# Nanobody changes against a viroplasmin family protein

The target is a viroplasmin family protein from an uncultured Acetatifactor species.

Target sequence: MKRKWYGIFAENGLGVYYDYNRLMHNSQYTRGERVKGFANQEEAEEFAVDGFVMLHGMDALLATVPNLDAMRLNYFYFKKPATQNPEDETEEE

Starting nanobody, numbered sequentially like the target: EVQLVESGGGLVQAGGSLRLSCVASGITIRLRALAWYRQPPGNERDWVATIISRVTEYADSVKGRFTVSRDNAKNTLYLQMNSLEPEDTATYYCWDRAGQIWGQGTLVTVSS

Backbone model:
């Protein structure tokens, strides 16, 4: 059985997954996400990274993923969330 | 060990073109944050361009004239330099951000 890989990028982060259950769990925390499945890890990584940079710029990527060539898998990297937290709290109204 | 080796420098007339190469070993460049820097004679190293995956950024002084690319199969980073000006005269270095590794540099001289 071929392993399927997933790339995700969103307004608030990015990630690379091979565990579908972890993807579904973590997607609860994504905002404006795009998800795509691939046959290999490299394509999923490129999808997530390219999409995130198109939305947020290269500096945001470098701040969000410190070890880009060794990304944590089945994990969602939140975009510099400290600077955006106050606005997220405002939506509780 | 990580090594970066630049080549392709030389003497060129103003308005000409050159393509520099940076061959990497000890790393896979596909997702590495790699950059080109240059050091004009008697000056500090200046940032030229950065590439991550397929996305590139350029210093204002080279936008529209220089293009960074890479060939993942050859593990090689390129800098295509067009419309060269005497102010582009420098030793050009590639740099691996994660490893903080510099190549030895390749000299580009642009004559007027």
């Amino acid at each position: 059985m071929k392993r399927k890989w997933y790339g995700i990028f969103a307004e608030n982060g990015l990630g690379v997954y091979y565990d579908y259950n972890r993807l579904m769990h973590n997607s609860q925390y994504t905002r404006g996400e795009r998800v795509k499945g691939f046959a290999n890890q490299e394509e999923a990584e490129e999808f997530a990274v390219d999409g995130f940079v198109m939305l947020h710029g290269m500096d945001a990527l470098l701040a969000t993923v410190p070890n880009l060539d060794a990304m944590r898998l089945n994990y969602f990297y939140f975009k510099k969330p400290a600077t955006q937290n106050p606005e997220d709290e405002t939506e509780e109204e | 060990e990580v090594q970066l080796v630049e080549s392709g420098g030389g003497l060129v007339q103003a308005g000409g073109s050159l393509r520099l190469s940076c061959v990497a070993s000890g790393i896979t460049i596909r997702l590495r944050a790699l950059a080109w820097y240059r050091q004009p004679p008697g000056n500090e190293r200046d940032w030229v361009a950065t590439i991550i995956s397929r996305v590139t950024e350029y210093a204002d002084s080279v936008k529209g004239r220089f293009t960074v690319s890479r060939d993942n199969a050859k593990n090689t980073l390129y800098l295509q330099m067009n419309s060269l000006e005497p102010e582009d005269t420098a030793t050009y270095y590639c740099w691996d951000r994660a490893g903080q590794i510099w190549g030895q540099g390749t000299l580009v001289t642009v004559s007027s």

Every structure and effect on binding below is a computational prediction, not a measurement.

## CDR1 and the target's glutamates

What does R30F+V55F do to the starting design, our first template? Binder R30 forms salt bridges with target E45 and E46 and a hydrogen bond to the E42 backbone, while binder V55 rests against target V53 and M58. The mutant is a far poorer predicted binder, with no reliable placement on the target. Phenylalanine cannot replace arginine's charge, though the added bulk at 55 may also matter.

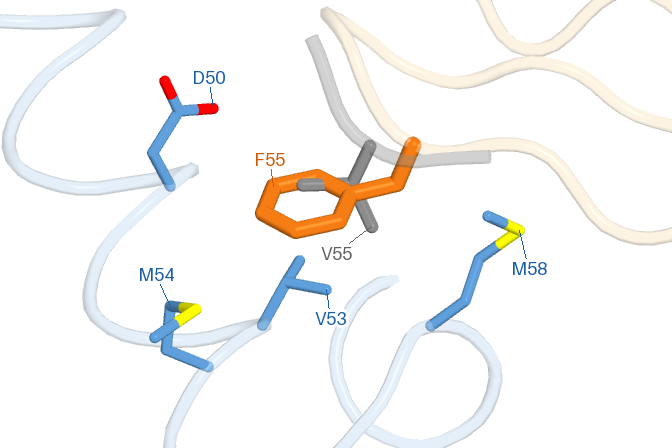
V55F near target D50, V53, M54 and M58, with the old side chain gray, the new one orange and target residues blue. Each close-up shows one of several predicted models, with close polar atoms joined by dashes; a bond that most other predictions lack is treated as absent in the text.

What if R30F+E57K is tried instead? Besides R30, this replaces binder E57, which touches target M58 and lies near the like-charged D59. The pair is predicted to weaken binding, and its position is uncertain. Any relief of repulsion at 57 apparently fails to offset the loss of arginine.

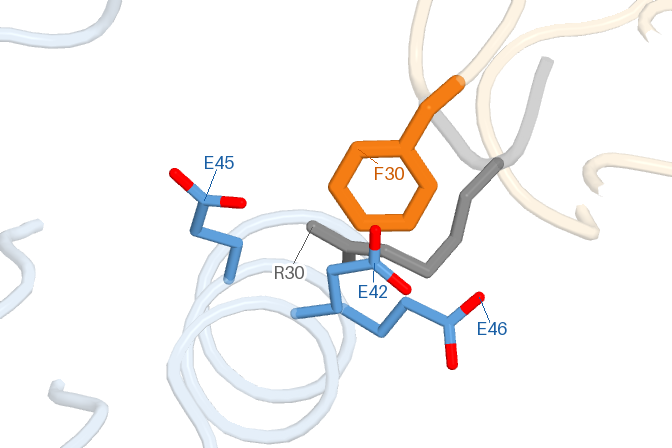
R30F beside target E42, E45 and E46.

How does L31Y+I52V fare? Binder L31 leans on target E45, and binder I52 sits among target M58, L61, L62 and L68. Predicted binding is much weaker, and no dependable pose emerges. Tyrosine may crowd the helix, or valine may underfill the hydrophobic patch.

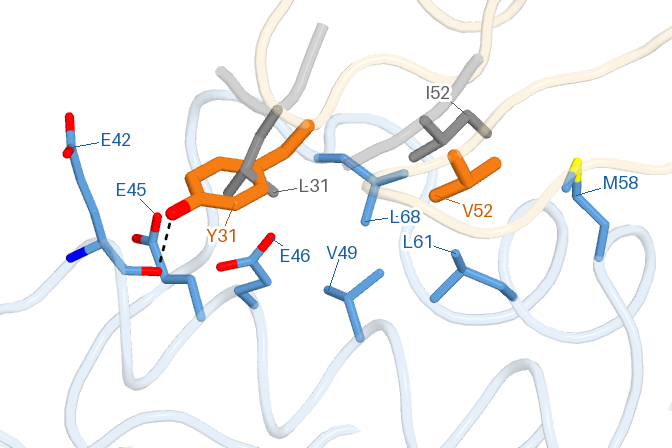
L31Y+I52V with target E42, E45, E46, V49, M58, L61 and L68.

What follows from R30H+R97W? R30 pairs with the target's glutamates, and R97, in the binder's CDR3, touches target L62. This is a much poorer predicted binder that cannot be placed with confidence. Histidine is short and mostly neutral, so it probably bridges the acids badly; tryptophan's share is unknown.

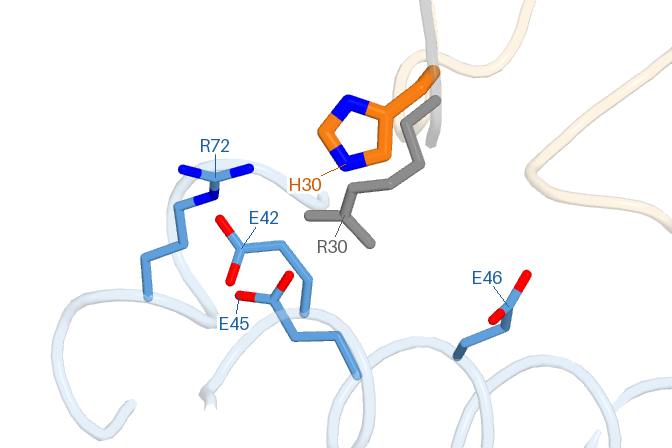
R30H with target E42, E45, E46 and R72.

## The contacts with the target's aspartates

What happens with R32K+R54M? Binder R32 and R54 form salt bridges with target D69 and D50, respectively. The changes are predicted to weaken binding greatly and leave the pose unresolved. Lysine keeps the charge but has less reach, and methionine is neutral, so either contact could suffer.

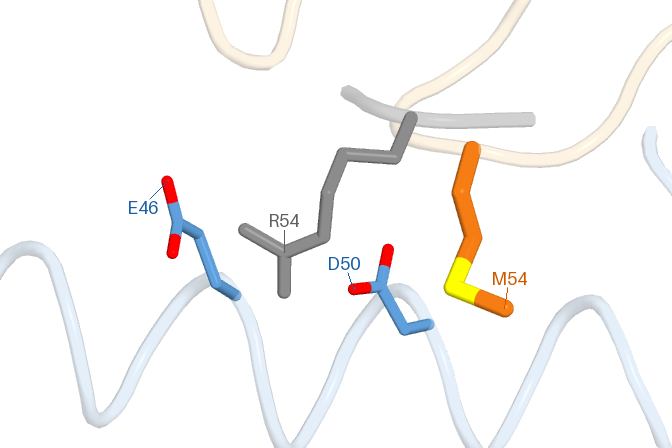
R54M near target E46 and D50.

How does S53N+E57D compare with the template? Binder S53 hydrogen-bonds to target D50, and binder E57 touches target M58. The mutant is a poorer predicted binder, without a trustworthy pose. Asparagine may not fit serine's hydrogen-bond geometry, while aspartate keeps the negative charge and offers less surface to the methionine.

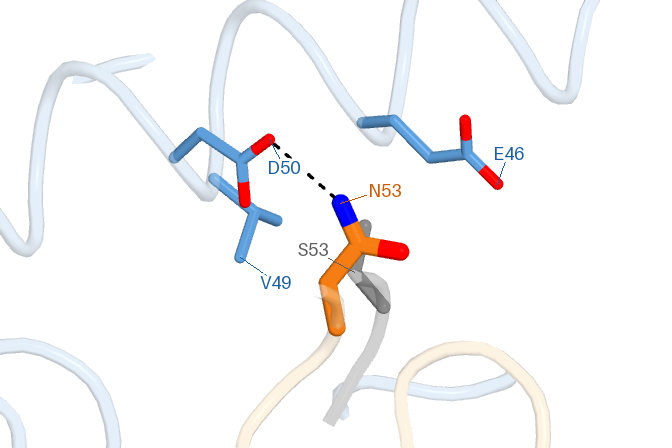
S53N near target E46, V49 and D50.

What is the effect of I52T+R54K? Binder I52 occupies the patch around target L61, and binder R54 pairs with target D50. Predicted binding weakens sharply, and the placement is unreliable. A polar hydroxyl among leucines is a plausible cause, although lysine's effect is not separated from it.

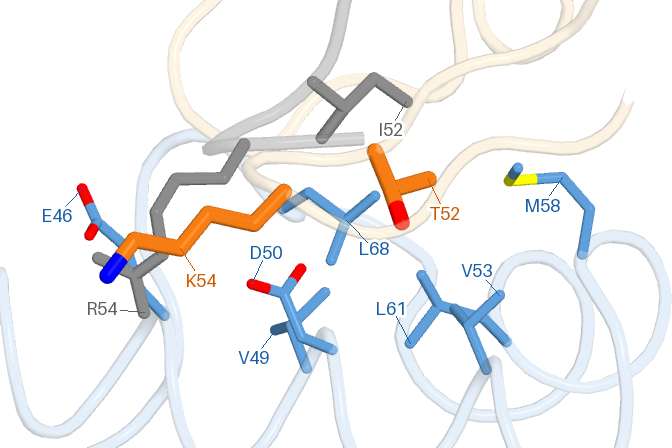
I52T+R54K with target E46, V49, D50, V53, M58, L61 and L68.

## The surface around target M58

What about A33Y+T50S? Binder A33 only grazes target L62, and binder T50 lies against target M58. This mutant is a better predicted binder and becomes the template. Y33 now covers both M58 and L62, S50 hardly reaches M58, and binder R30 gains close contact with target E46. The ring probably fills space that alanine left empty, perhaps helped by the smaller serine, but neither change is tested alone.

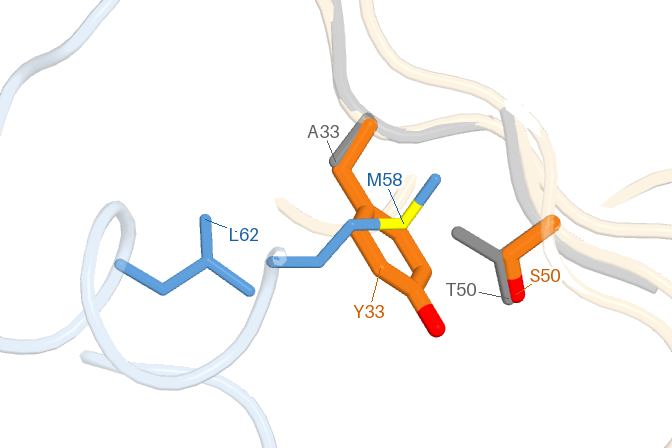
A33Y+T50S against target M58 and L62, with the old binder superimposed on the new pose.

Where does V55F+E57K take this template? Binder V55 touches target V53, M54 and M58, and binder E57 touches M58. The pair is predicted to weaken binding. F55 adds contact with target D50 and K57 forms a salt bridge with target D59, but the pose shifts: binder R30 loses its bridge to target E45, and binder L31 leaves target V49. The local gains seem to come at CDR1's expense.

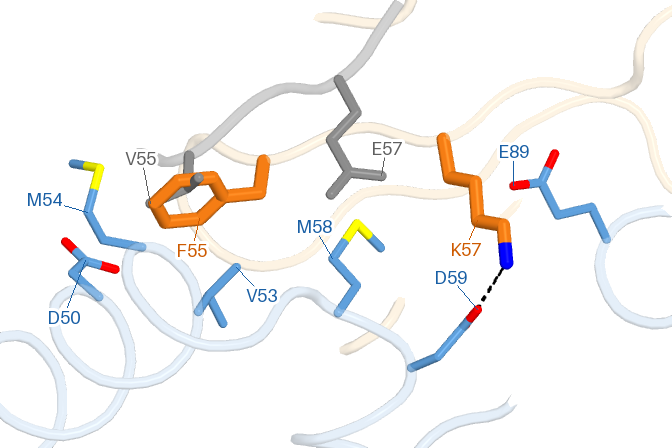
V55F+E57K with target D50, V53, M54, M58, D59 and E89.

What does L31F+I52M do? Binder L31 now meets target E45, E46 and V49, and binder I52 meets target M58, L61 and L62. The result is a far poorer predicted binder with no settled pose. Both replacements are hydrophobic, which suggests that shape matters at one or both sites.

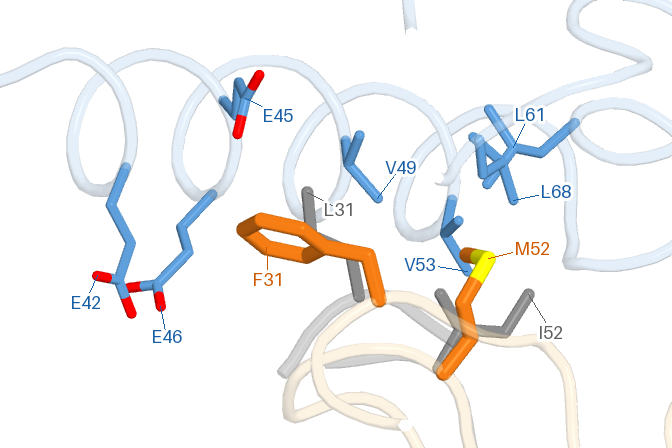
L31F+I52M with target E42, E45, E46, V49, V53, L61 and L68.

And R54K+V55M? Binder R54 has its salt bridge to target D50, and binder V55 lies against target V53, M54 and M58. These changes are predicted to strengthen binding, and both join the template. K54 trades the bridge for close contact and a backbone hydrogen bond with D50. Binder M55 touches target D50, V53 and M54 but not M58, and binder R30 loses some contact with target E46.

A snugger fit around D50 may explain the gain, though the credit cannot be divided. Since R54K is tolerated here, I52T looks the likelier problem in their earlier pairing, albeit on a different template.

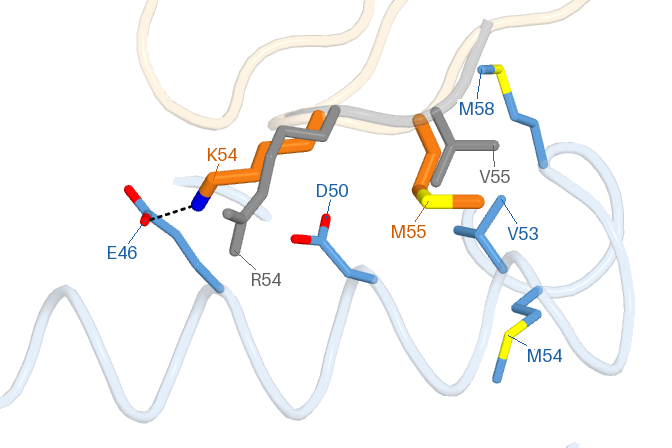
R54K+V55M with target E46, D50, V53, M54 and M58.

How does Y33F+R97E turn out? Binder Y33 covers target M58 and L62, and binder R97 also touches L62. The mutant is a poorer predicted binder. F33 keeps the ring's contacts, but E97 finds no steady partner; binder I52 also loses target L62, and binder K54 loosens against target D50. A short acid probably suits this acidic target less than arginine does, though the missing tyrosine hydroxyl may contribute.

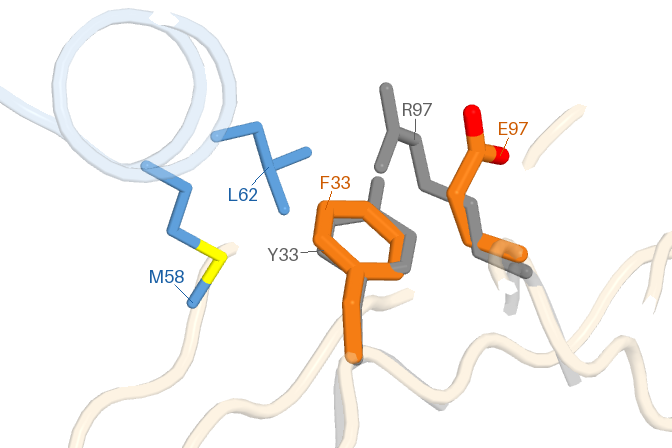
Y33F+R97E near target M58 and L62.

## CDR1 and CDR2 along the helices

What comes of R30L+I51L? Binder R30 touches target E42 and bridges to E45 and E46, whereas binder I51 only brushes target M58. The pair is predicted to weaken binding severely. L30 touches E42 and E46 without salt bridges, and L51 stays marginal. Binder I52 again loses target L62, and K54 loosens against target D50. The lost charge is the likeliest cause, although position 51 could affect the loop's shape.

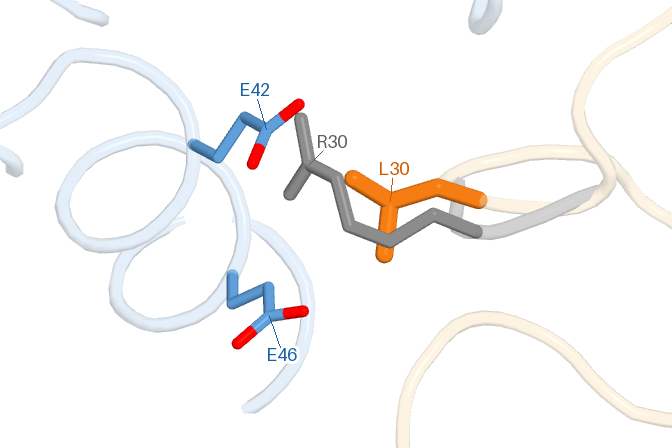
R30L beside target E42 and E46, with the old binder superimposed on the new pose.

What does Y33E+S53T yield? Binder Y33 lies over target M58 and L62, and binder S53 hydrogen-bonds to target D50. This is a much poorer predicted binder whose pose is in doubt. Glutamate would put a charge against hydrophobic side chains, and threonine's extra methyl might disturb the hydrogen bond.

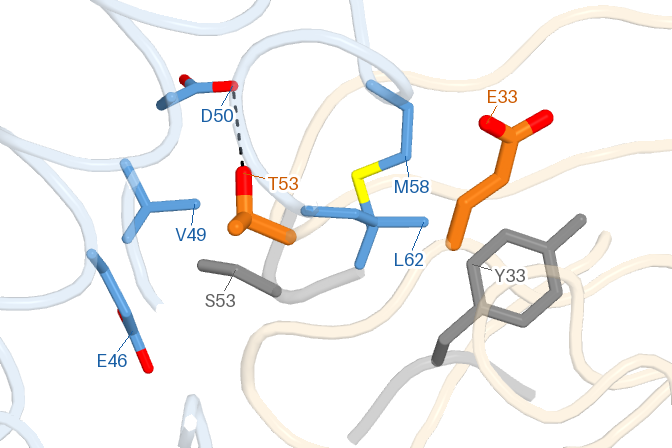
Y33E+S53T with target E46, V49, D50, M58 and L62.

How about L31V+I51Y? Binder L31 rests on target E45, and binder I51 has little contact with target M58. Predicted binding falls steeply, with no credible placement. These modest contacts do not explain so large a drop; valine may be too short, or tyrosine may distort CDR2.

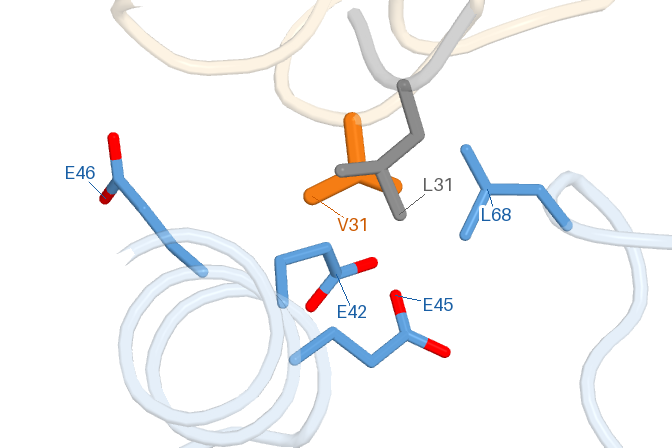
L31V near target E42, E45, E46 and L68.

What is the result of R30F+K54L? Binder R30 bridges to target E45 and E46, and binder K54 lies against target D50 with a backbone hydrogen bond. The mutant is a far poorer predicted binder. F30 touches target E42, E45 and E46, and L54 keeps lysine's contacts, yet both positive charges are gone. Contact alone seems insufficient on this acidic surface.

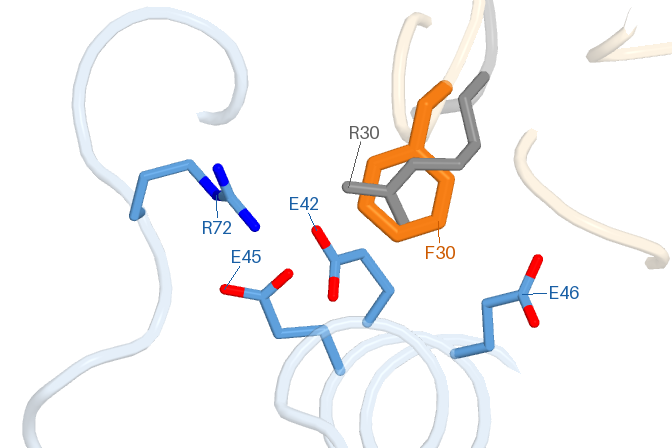
R30F with target E42, E45, E46 and R72.

## The interface as a whole

The best design carries A33Y+T50S+R54K+V55M. It is a far better predicted binder than the start, although its modelled interface is only moderately confident.

Final sequence: EVQLVESGGGLVQAGGSLRLSCVASGITIRLRYLAWYRQPPGNERDWVASIISKMTEYADSVKGRFTVSRDNAKNTLYLQMNSLEPEDTATYYCWDRAGQIWGQGTLVTVSS

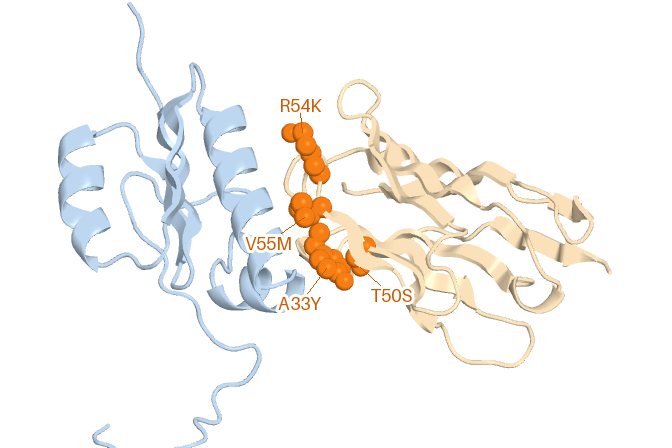
The final complex, with the target pale blue, the binder pale orange and the changed side chains as orange spheres.

Because every mutant carries paired changes, preferences at single positions are inferences. The predictions favor positive side chains facing the target's acids: binder R30 at E45 and E46, R32 at D69, and K54 at D50, with the small S53 supplying a hydrogen bond to D50.

On the target's hydrophobic surface, they favor binder I52 among M58, L61, L62 and L68, an aromatic Y33 over M58 and L62 together with a small S50, and a flexible M55 against V53 and M54. Binder L31 by target E45 and R97 by target L62 are best retained.

The predictions argue against uncharged replacements at binder position 30, acids at 33 or 97, reshaped side chains at 31 or 52, and bulky rings at 51 or 55. They also disfavor gaining new contacts at the cost of shifting CDR1 away from the target's glutamates.